The binder covered a largely hydrophobic surface formed by strands, adjoining loops and a helical stretch of its target, a LAGLIDADG homing endonuclease from Cytophagales (possibly a single domain of it).

Target sequence: MILGFLFKKMPLRKQVSYLQKKGIMLGTRLKGGRTIYIYMLRNLFVEVYFKDDNTNETPEKLNILRGLHTLNEYLEKEFKTTF

Starting minibinder, 67 residues: DELEELFEGLSAEELRKLLAEHARLVIRYYGAKEDGENPEEVTGMTPEEFKKVLKAAEILWKMIEAQ

Folding the sequences together gives this model.
């Protein structure tokens, strides 16, 4: 398993290739009319945007969930839930 | 705690698999709320059961980080 700081330095296409090979696809979420694909790499959570919202197309953007180490805190903050 | 004892002795691979399973439930639950749907209906979990899933996910996450 690659170290987190090395992963963060990789070019976008290599980051996505690594996620698709070594990561675990967790699911998707909707934001701003886009489908966002969520992967887990070790205990790191990574959001990926693909052209036409299709994982077979070119990756456009990747977001590593920073400052939050648990999925709950990120999603709760993003959606303002009452839990 | 009881959850930590339940997960004790699991391999790194087993812990990651369990975290992924719990994280998928968290994503489905919050995704339903974002979509304007009833998360209980979508996931089959009551709010009380969902709180247990969240707690388990947090414990699993911490155990993986500690390795």
């Amino acid at each position: 398993m690659i170290l987190g700081f090395l992963f963060k330095k990789m070019p976008l296409r290599k980051q996505v290739s690594y996620l698709q090979k070594k990561g675990i696809m967790l699911g998707t979420r909707l934001k701003g009319g886009r489908t966002i694909y969520i992967y887990m790499l070790r205990n790191l959570f990574v959001e990926v945007y693909f052209k036409d919202d299709n994982t077979n197309e070119t990756p456009e953007k990747l977001n590593i969930l920073r400052g939050l180490h648990t999925l709950n805190e990120y999603l709760e903050k993003e959606f303002k839930t009452t839990f | 705690d009881e959850l930590e004892e339940l997960f004790e002795g699991l391999s790194a691979e087993e812990l990651r698999k369990l975290l992924a399973e719990h994280a998928r439930l968290v994503i489905r639950y919050y995704g339903a709320k974002e979509d304007g749907e009833n998360p209980e209906e979508v996931t089959g979990m009551t709010p009380e059961e969902f709180k247990k899933v969240l707690k388990a996910a947090e414990i699993l996450w911490k155990m993986i980080e500690a390795q």

All structures and binding effects here were computed, and only experiments could confirm them.

At the start, the binder's second helix lay across target strand residues Ile24, Leu26, Ile38, Met40 and Phe45 and reached the helical Leu71, Leu75 and Phe79. Its fourth helix met the target's Asn72 and loop residues Arg42 and Asn43.

## Design 1

Replacing binder arginine 16 with histidine, tyrosine 30 with glutamine and phenylalanine 50 with isoleucine gave a design predicted to bind more weakly than the start. His16 removed a like-charge pairing with target Arg42, and Ile50 reached target Phe79. However, Gln30 left target Asn72 and Leu75 for Tyr74, and the fourth helix lost backbone hydrogen bonds to the target loop, losses that may have outweighed the gains.

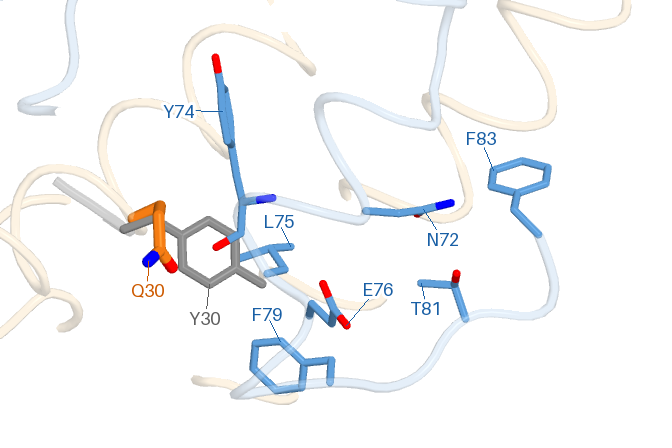
Tyrosine 30 to glutamine near target Asn72, Tyr74 and Leu75, with the old side chain gray, the new one orange and target residues blue. Dashes in these pictures mark polar contacts in a single prediction; the discussion ignores those that don't recur across predictions.

## Design 2

With leucine 19 to tyrosine and glycine 31 to aspartate, the binder was predicted to bind far more weakly than the start. Leu19 had rested against target Met40, Asn43 and Phe45, while Gly31 had no lasting partner. The new complex could not be modelled reliably, leaving the cause open.

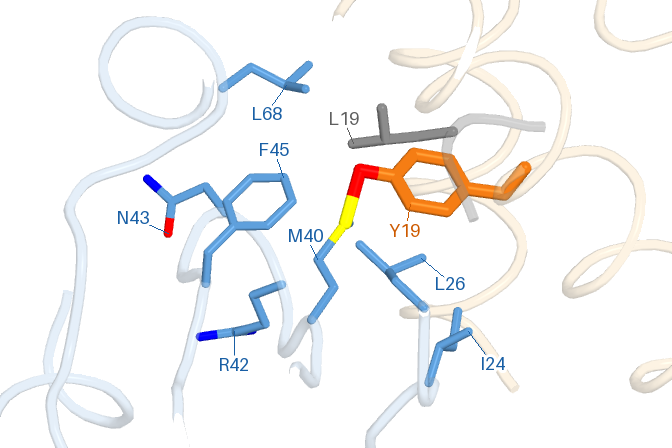
Leucine 19 to tyrosine, with target Met40, Asn43 and Phe45.

## Design 3

Arginine 16 to isoleucine, tyrosine 30 to arginine and tryptophan 61 to glutamine left predicted binding about unchanged. Ile16 lay against target Met40 and Arg42 without charge repulsion. That may have offset the loss of aromatic packing, since Arg30 only grazed the target and Gln61 lost target Phe45 while keeping a hydrogen bond to the Asn43 backbone. The start remained the running best.

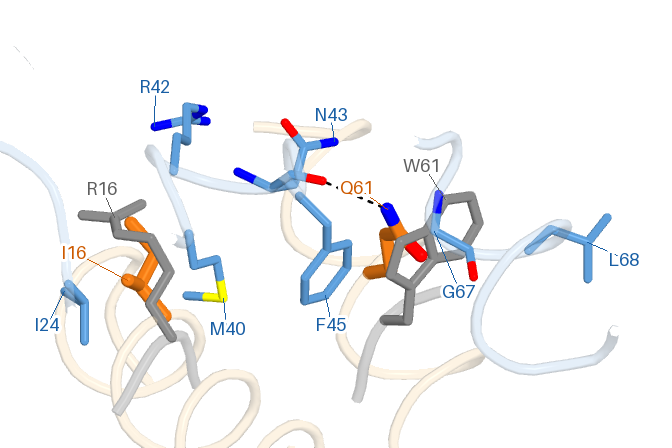
Tryptophan 61 to glutamine and arginine 16 to isoleucine around target Met40, Arg42 and Asn43.

## Design 4

A design combining arginine 16 to isoleucine, leucine 19 to tyrosine and glutamate 34 to arginine was predicted to bind far more tightly and became the running best. The binder shifted, letting Tyr19 span target Met40, Phe45 and Leu68, a hydrophobic patch suited to a ring. Ile16 made little contact but removed the repulsion with target Arg42. Where Glu34 had leaned on target Phe79, Arg34 reached target Phe83 and hydrogen-bonded to the Leu30 backbone.

Binder Arg24 also gained a hydrogen bond to the backbone of target Leu26, although the fourth helix lost its bonds to the loop. No single replacement could be credited.

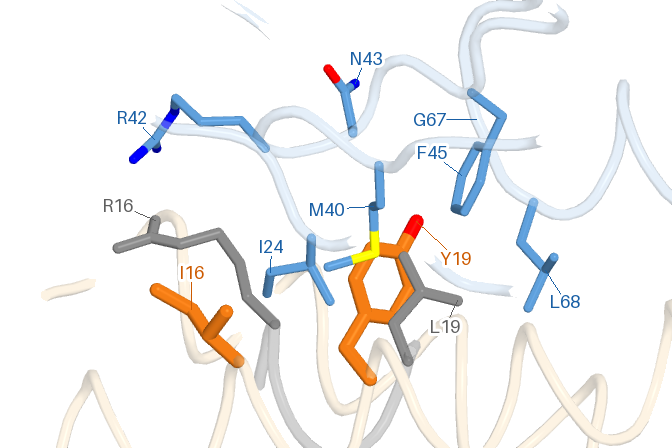
Leucine 19 to tyrosine and arginine 16 to isoleucine beside target Met40, Arg42, Phe45 and Leu68.

## Design 5

Histidine 22 to leucine, glycine 31 to aspartate and glutamine 67 to asparagine made predicted binding far weaker than in design 4. Position 22 still only brushed target Leu68, Asp31 skimmed target Thr28 and Arg29, and position 67 stayed off the interface. These small differences did not explain the drop.

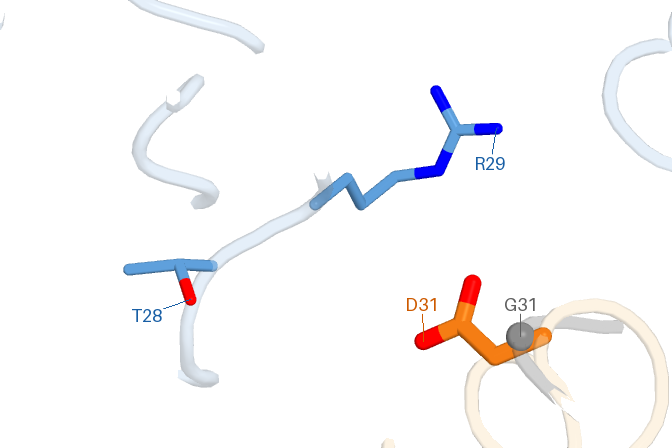
Glycine 31 to aspartate near target Thr28 and Arg29.

## Design 6

After arginine 24 to aspartate, tyrosine 30 to histidine and leucine 54 to histidine, the binder was predicted to bind far more weakly. No dependable structure emerged. Arg24 had hydrogen-bonded to the backbone of target Met25 and Leu26, which a short acidic side chain probably could not reproduce. Tyr30 and Leu54 had both contacted target Asn72, so their loss may also have mattered.

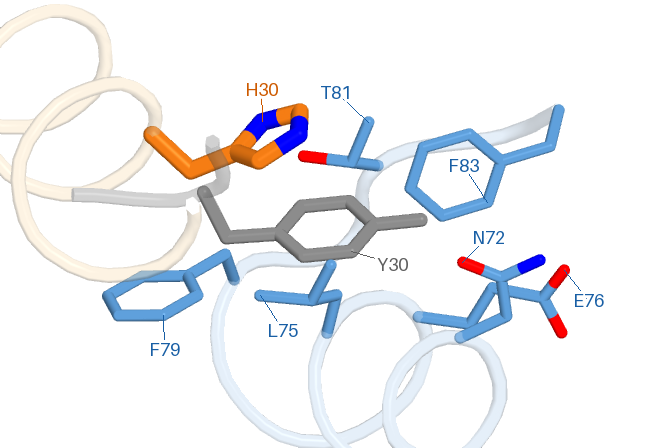
Tyrosine 30 to histidine, with target Asn72, Leu75 and Glu76.

## Design 7

Tyrosine 19 to phenylalanine, histidine 22 to methionine and leucine 54 to valine yielded a design predicted to bind much more weakly than the running best. The ring that had faced target Met40 and Phe45 lost its hydroxyl, and the side chain beside target Asn72 was shortened. With the binder's placement uncertain, the cost of such modest changes went unexplained.

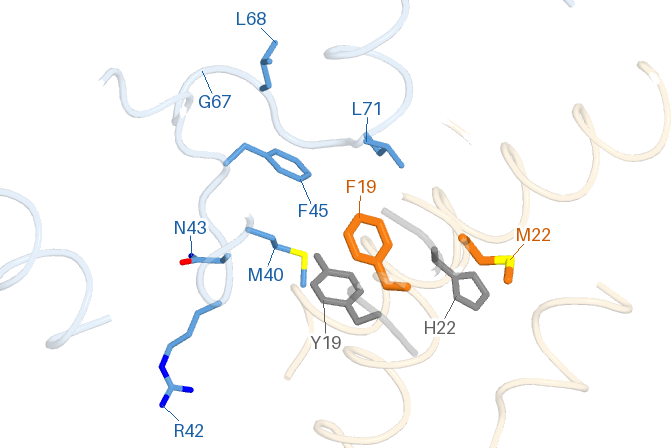
Tyrosine 19 to phenylalanine and histidine 22 to methionine, with target Met40, Phe45 and Leu68.

## Design 8

Pairing arginine 34 to tryptophan with leucine 54 to tyrosine sharply weakened predicted binding. The arrangement of the complex was unresolved. Tryptophan may have forfeited arginine's hydrogen bond to the target's Leu30 backbone, but an effect of tyrosine near target Asn72 could not be excluded.

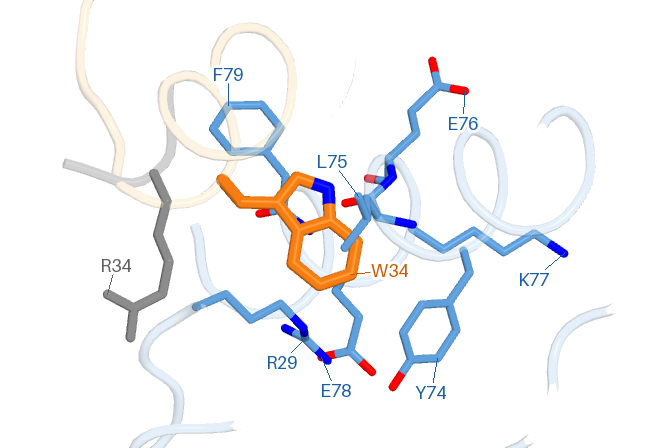
Arginine 34 to tryptophan, laid onto the earlier design's pose, near target Arg29, Glu78 and Phe79.

## Design 9

Carrying arginine 24 to leucine and alanine 57 to leucine, the binder was predicted to bind far more weakly. It sat differently, with Leu24 against target Leu26, Gly27 and Ile38, while Leu57 lost alanine's faint contact with target Leu68. A leucine side chain cannot hydrogen-bond, suggesting that packing alone did not replace arginine's hold on the strand backbone.

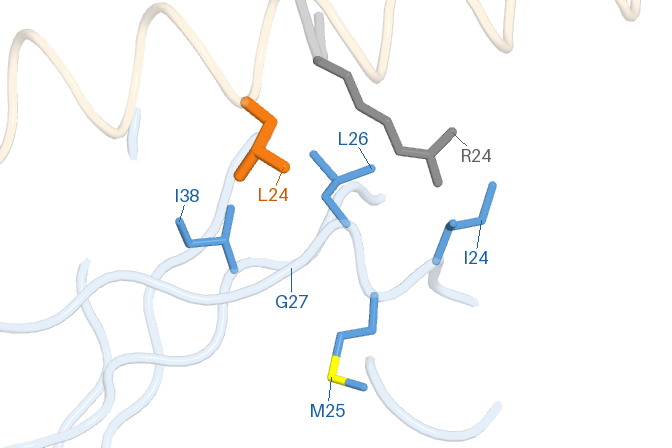
Arginine 24 to leucine among target Met25, Leu26, Gly27 and Ile38.

## Design 10

With glycine 31 to aspartate and tryptophan 61 to glutamate, the design was predicted to bind more tightly than design 4 and took over as the running best. Where glycine had offered no side chain, Asp31 formed a salt bridge with target Arg29, despite the nearby negative charge of target Glu78. Glu61 exchanged tryptophan's packing against target Arg42 and Asn43 for contact with Leu68 and a hydrogen bond to its backbone.

Binder Tyr30 gained a hydrogen bond to target Glu76 and contact with Phe79, while the second helix lost packing against target Leu68. Since Asp31 had also appeared in designs 2 and 5, any benefit apparently depended on the surrounding replacements.

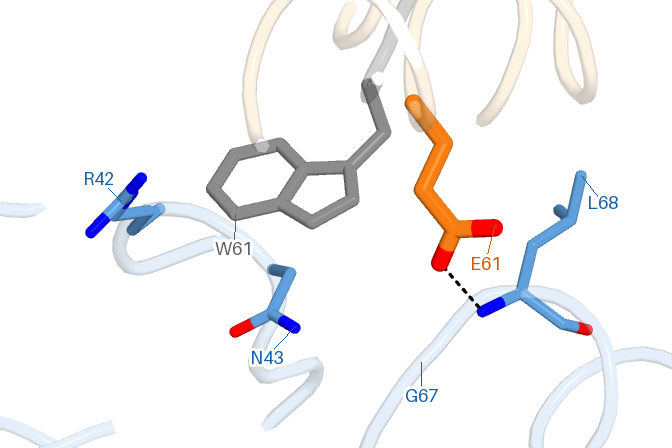
Tryptophan 61 to glutamate, with target Arg42, Asn43, Gly67 and Leu68.

## Design 11

Tyrosine 19 to leucine and tyrosine 30 to glutamine left the binder predicted to bind far more weakly than design 10. Leu19 still covered target Met40 and Phe45. Gln30 hydrogen-bonded to target Asn72 and kept Leu75 but lost Glu76 and Phe79, so reduced coverage of the target helix plausibly contributed.

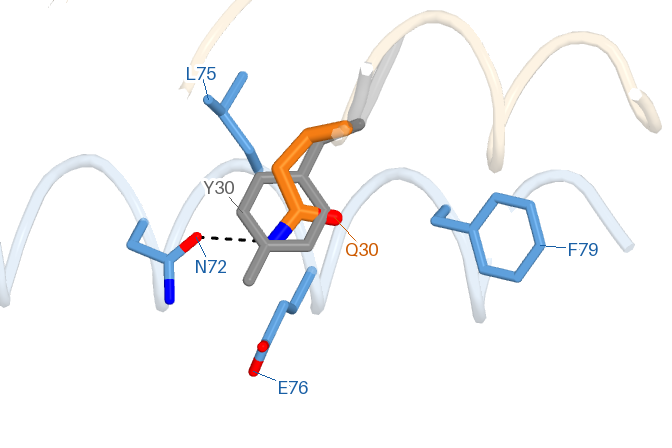
Tyrosine 30 to glutamine beside target Asn72, Leu75, Glu76 and Phe79.

## Design 12

Aspartate 35 to glutamate together with alanine 57 to tyrosine greatly weakened computed binding. Asp35 had lacked a stable partner, whereas Ala57 had sat against target Leu68. A bulky ring may have crowded that spot, though there was no trustworthy structure to show it.

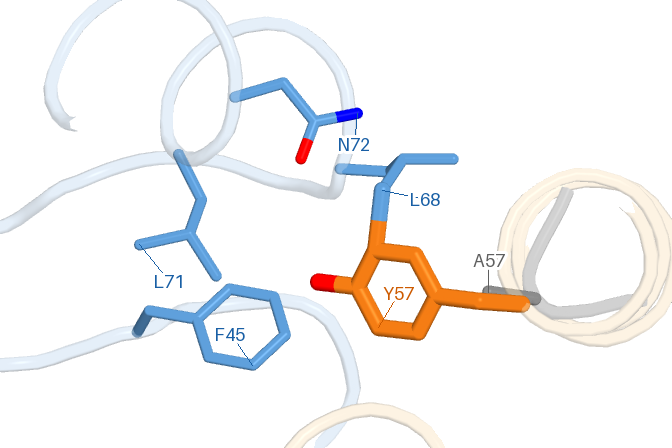
Alanine 57 to tyrosine, with target Leu68, Leu71 and Asn72.

## Design 13

The design with tyrosine 19 to arginine and glutamate 65 to leucine was predicted to bind more weakly. Arg19 retained target Met40 and Phe45 and added a hydrogen bond to the Arg42 backbone, while Leu65 settled against target Asn43. The contacts showed no obvious loss, but a positive charge on a hydrophobic patch beside another arginine may have been costly.

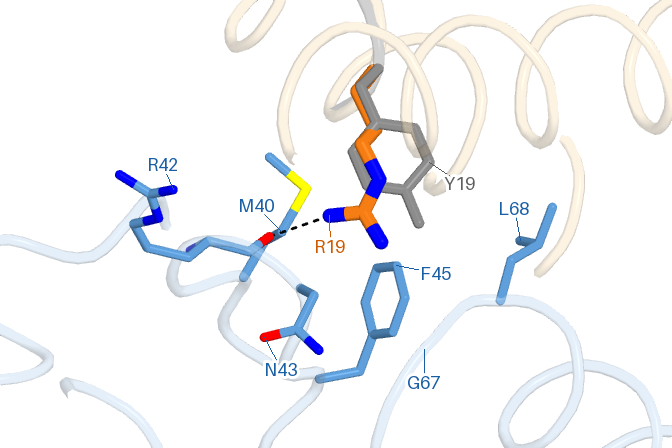
Tyrosine 19 to arginine near target Met40, Arg42 and Phe45.

## Design 14

Alanine 23 to isoleucine, valine 26 to leucine and leucine 54 to tryptophan produced a design predicted to bind about as tightly as the running best, and were not kept. Ile23 added target Leu71 to its contact with Phe45, Trp54 engaged target Leu68 and Asn72 more fully, and Leu26 stayed peripheral. The extra hydrophobic bulk seemed to fit without net benefit.

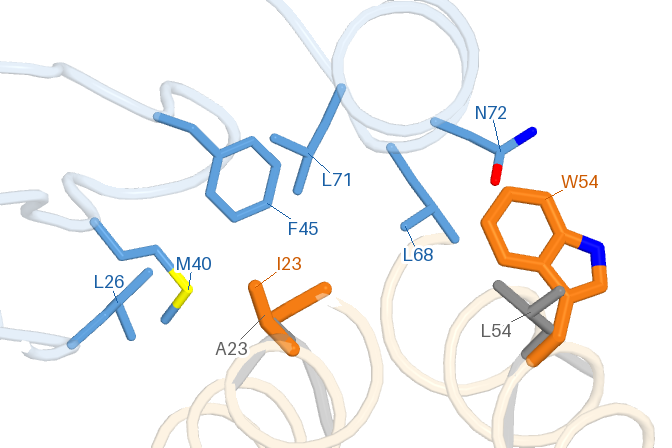
Alanine 23 to isoleucine and leucine 54 to tryptophan around target Phe45, Leu68, Leu71 and Asn72.

## Design 15

Following glycine 36 to alanine and glutamate 61 to valine, the binder was predicted to bind far more weakly. It could not be placed with confidence. Valine's side chain could not reproduce glutamate's hydrogen bond to target Leu68, and losing a flexible glycine might also have strained the binder loop near target Phe83.

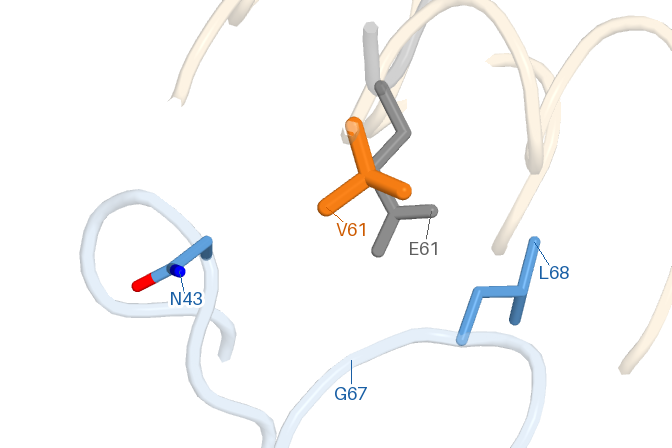
Glutamate 61 to valine, with target Asn43, Gly67 and Leu68.

## Design 16

Isoleucine 27 to tyrosine, glutamate 61 to proline and glutamate 65 to aspartate made predicted binding much weaker. Tyr27 kept target Arg29 and Ile38, reached Phe45 and Leu65, and hydrogen-bonded to Glu47. But the binder shifted, drawing Tyr19 off target Phe45 and Ala20 off target Ile24 and Met40. Neither Pro61 nor Asp65 held a contact, and proline may have distorted the fourth helix.

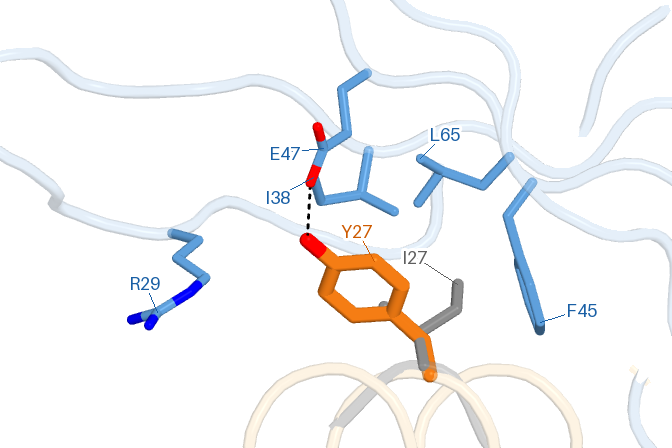
Isoleucine 27 to tyrosine, with the old binder laid onto the new pose, among target Arg29, Ile38, Phe45 and Glu47.

## The overall best and what the target favors

Design 10 was the overall best and was predicted to bind far more tightly than the start. It carried Ile16, Tyr19 and Arg34 from design 4, plus Asp31 and Glu61.

Final sequence: DELEELFEGLSAEELIKLYAEHARLVIRYYDAKRDGENPEEVTGMTPEEFKKVLKAAEILEKMIEAQ

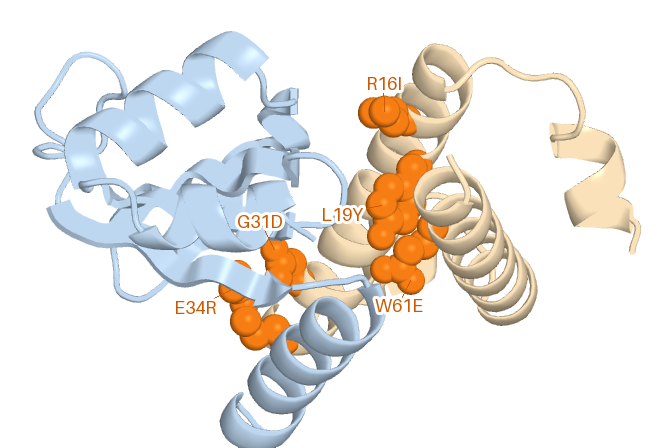
The whole final complex, with the target pale blue, the binder pale orange and side chains that differ from the start as orange spheres.

Because replacements always came in groups, preferences at single positions remained inferences. The predictions favored a second helix that covered the target's strands with Tyr19, Ala20, Ala23 and Ile27, and its helical stretch with the aromatic Tyr30. Polar anchors surrounded that core: binder Arg24 and Arg34 bonded to strand backbone, Asp31 paired with target Arg29, and Glu61 on the fourth helix bonded to the backbone of target Leu68. An uncharged residue at binder position 16 avoided repelling target Arg42.

The predictions argued against removing binder Arg24 or Tyr19, enlarging Ala57, or putting valine or proline at position 61. No design that replaced Tyr30 improved predicted binding, and added bulk at binder positions 23, 26 and 54 was at best tolerated.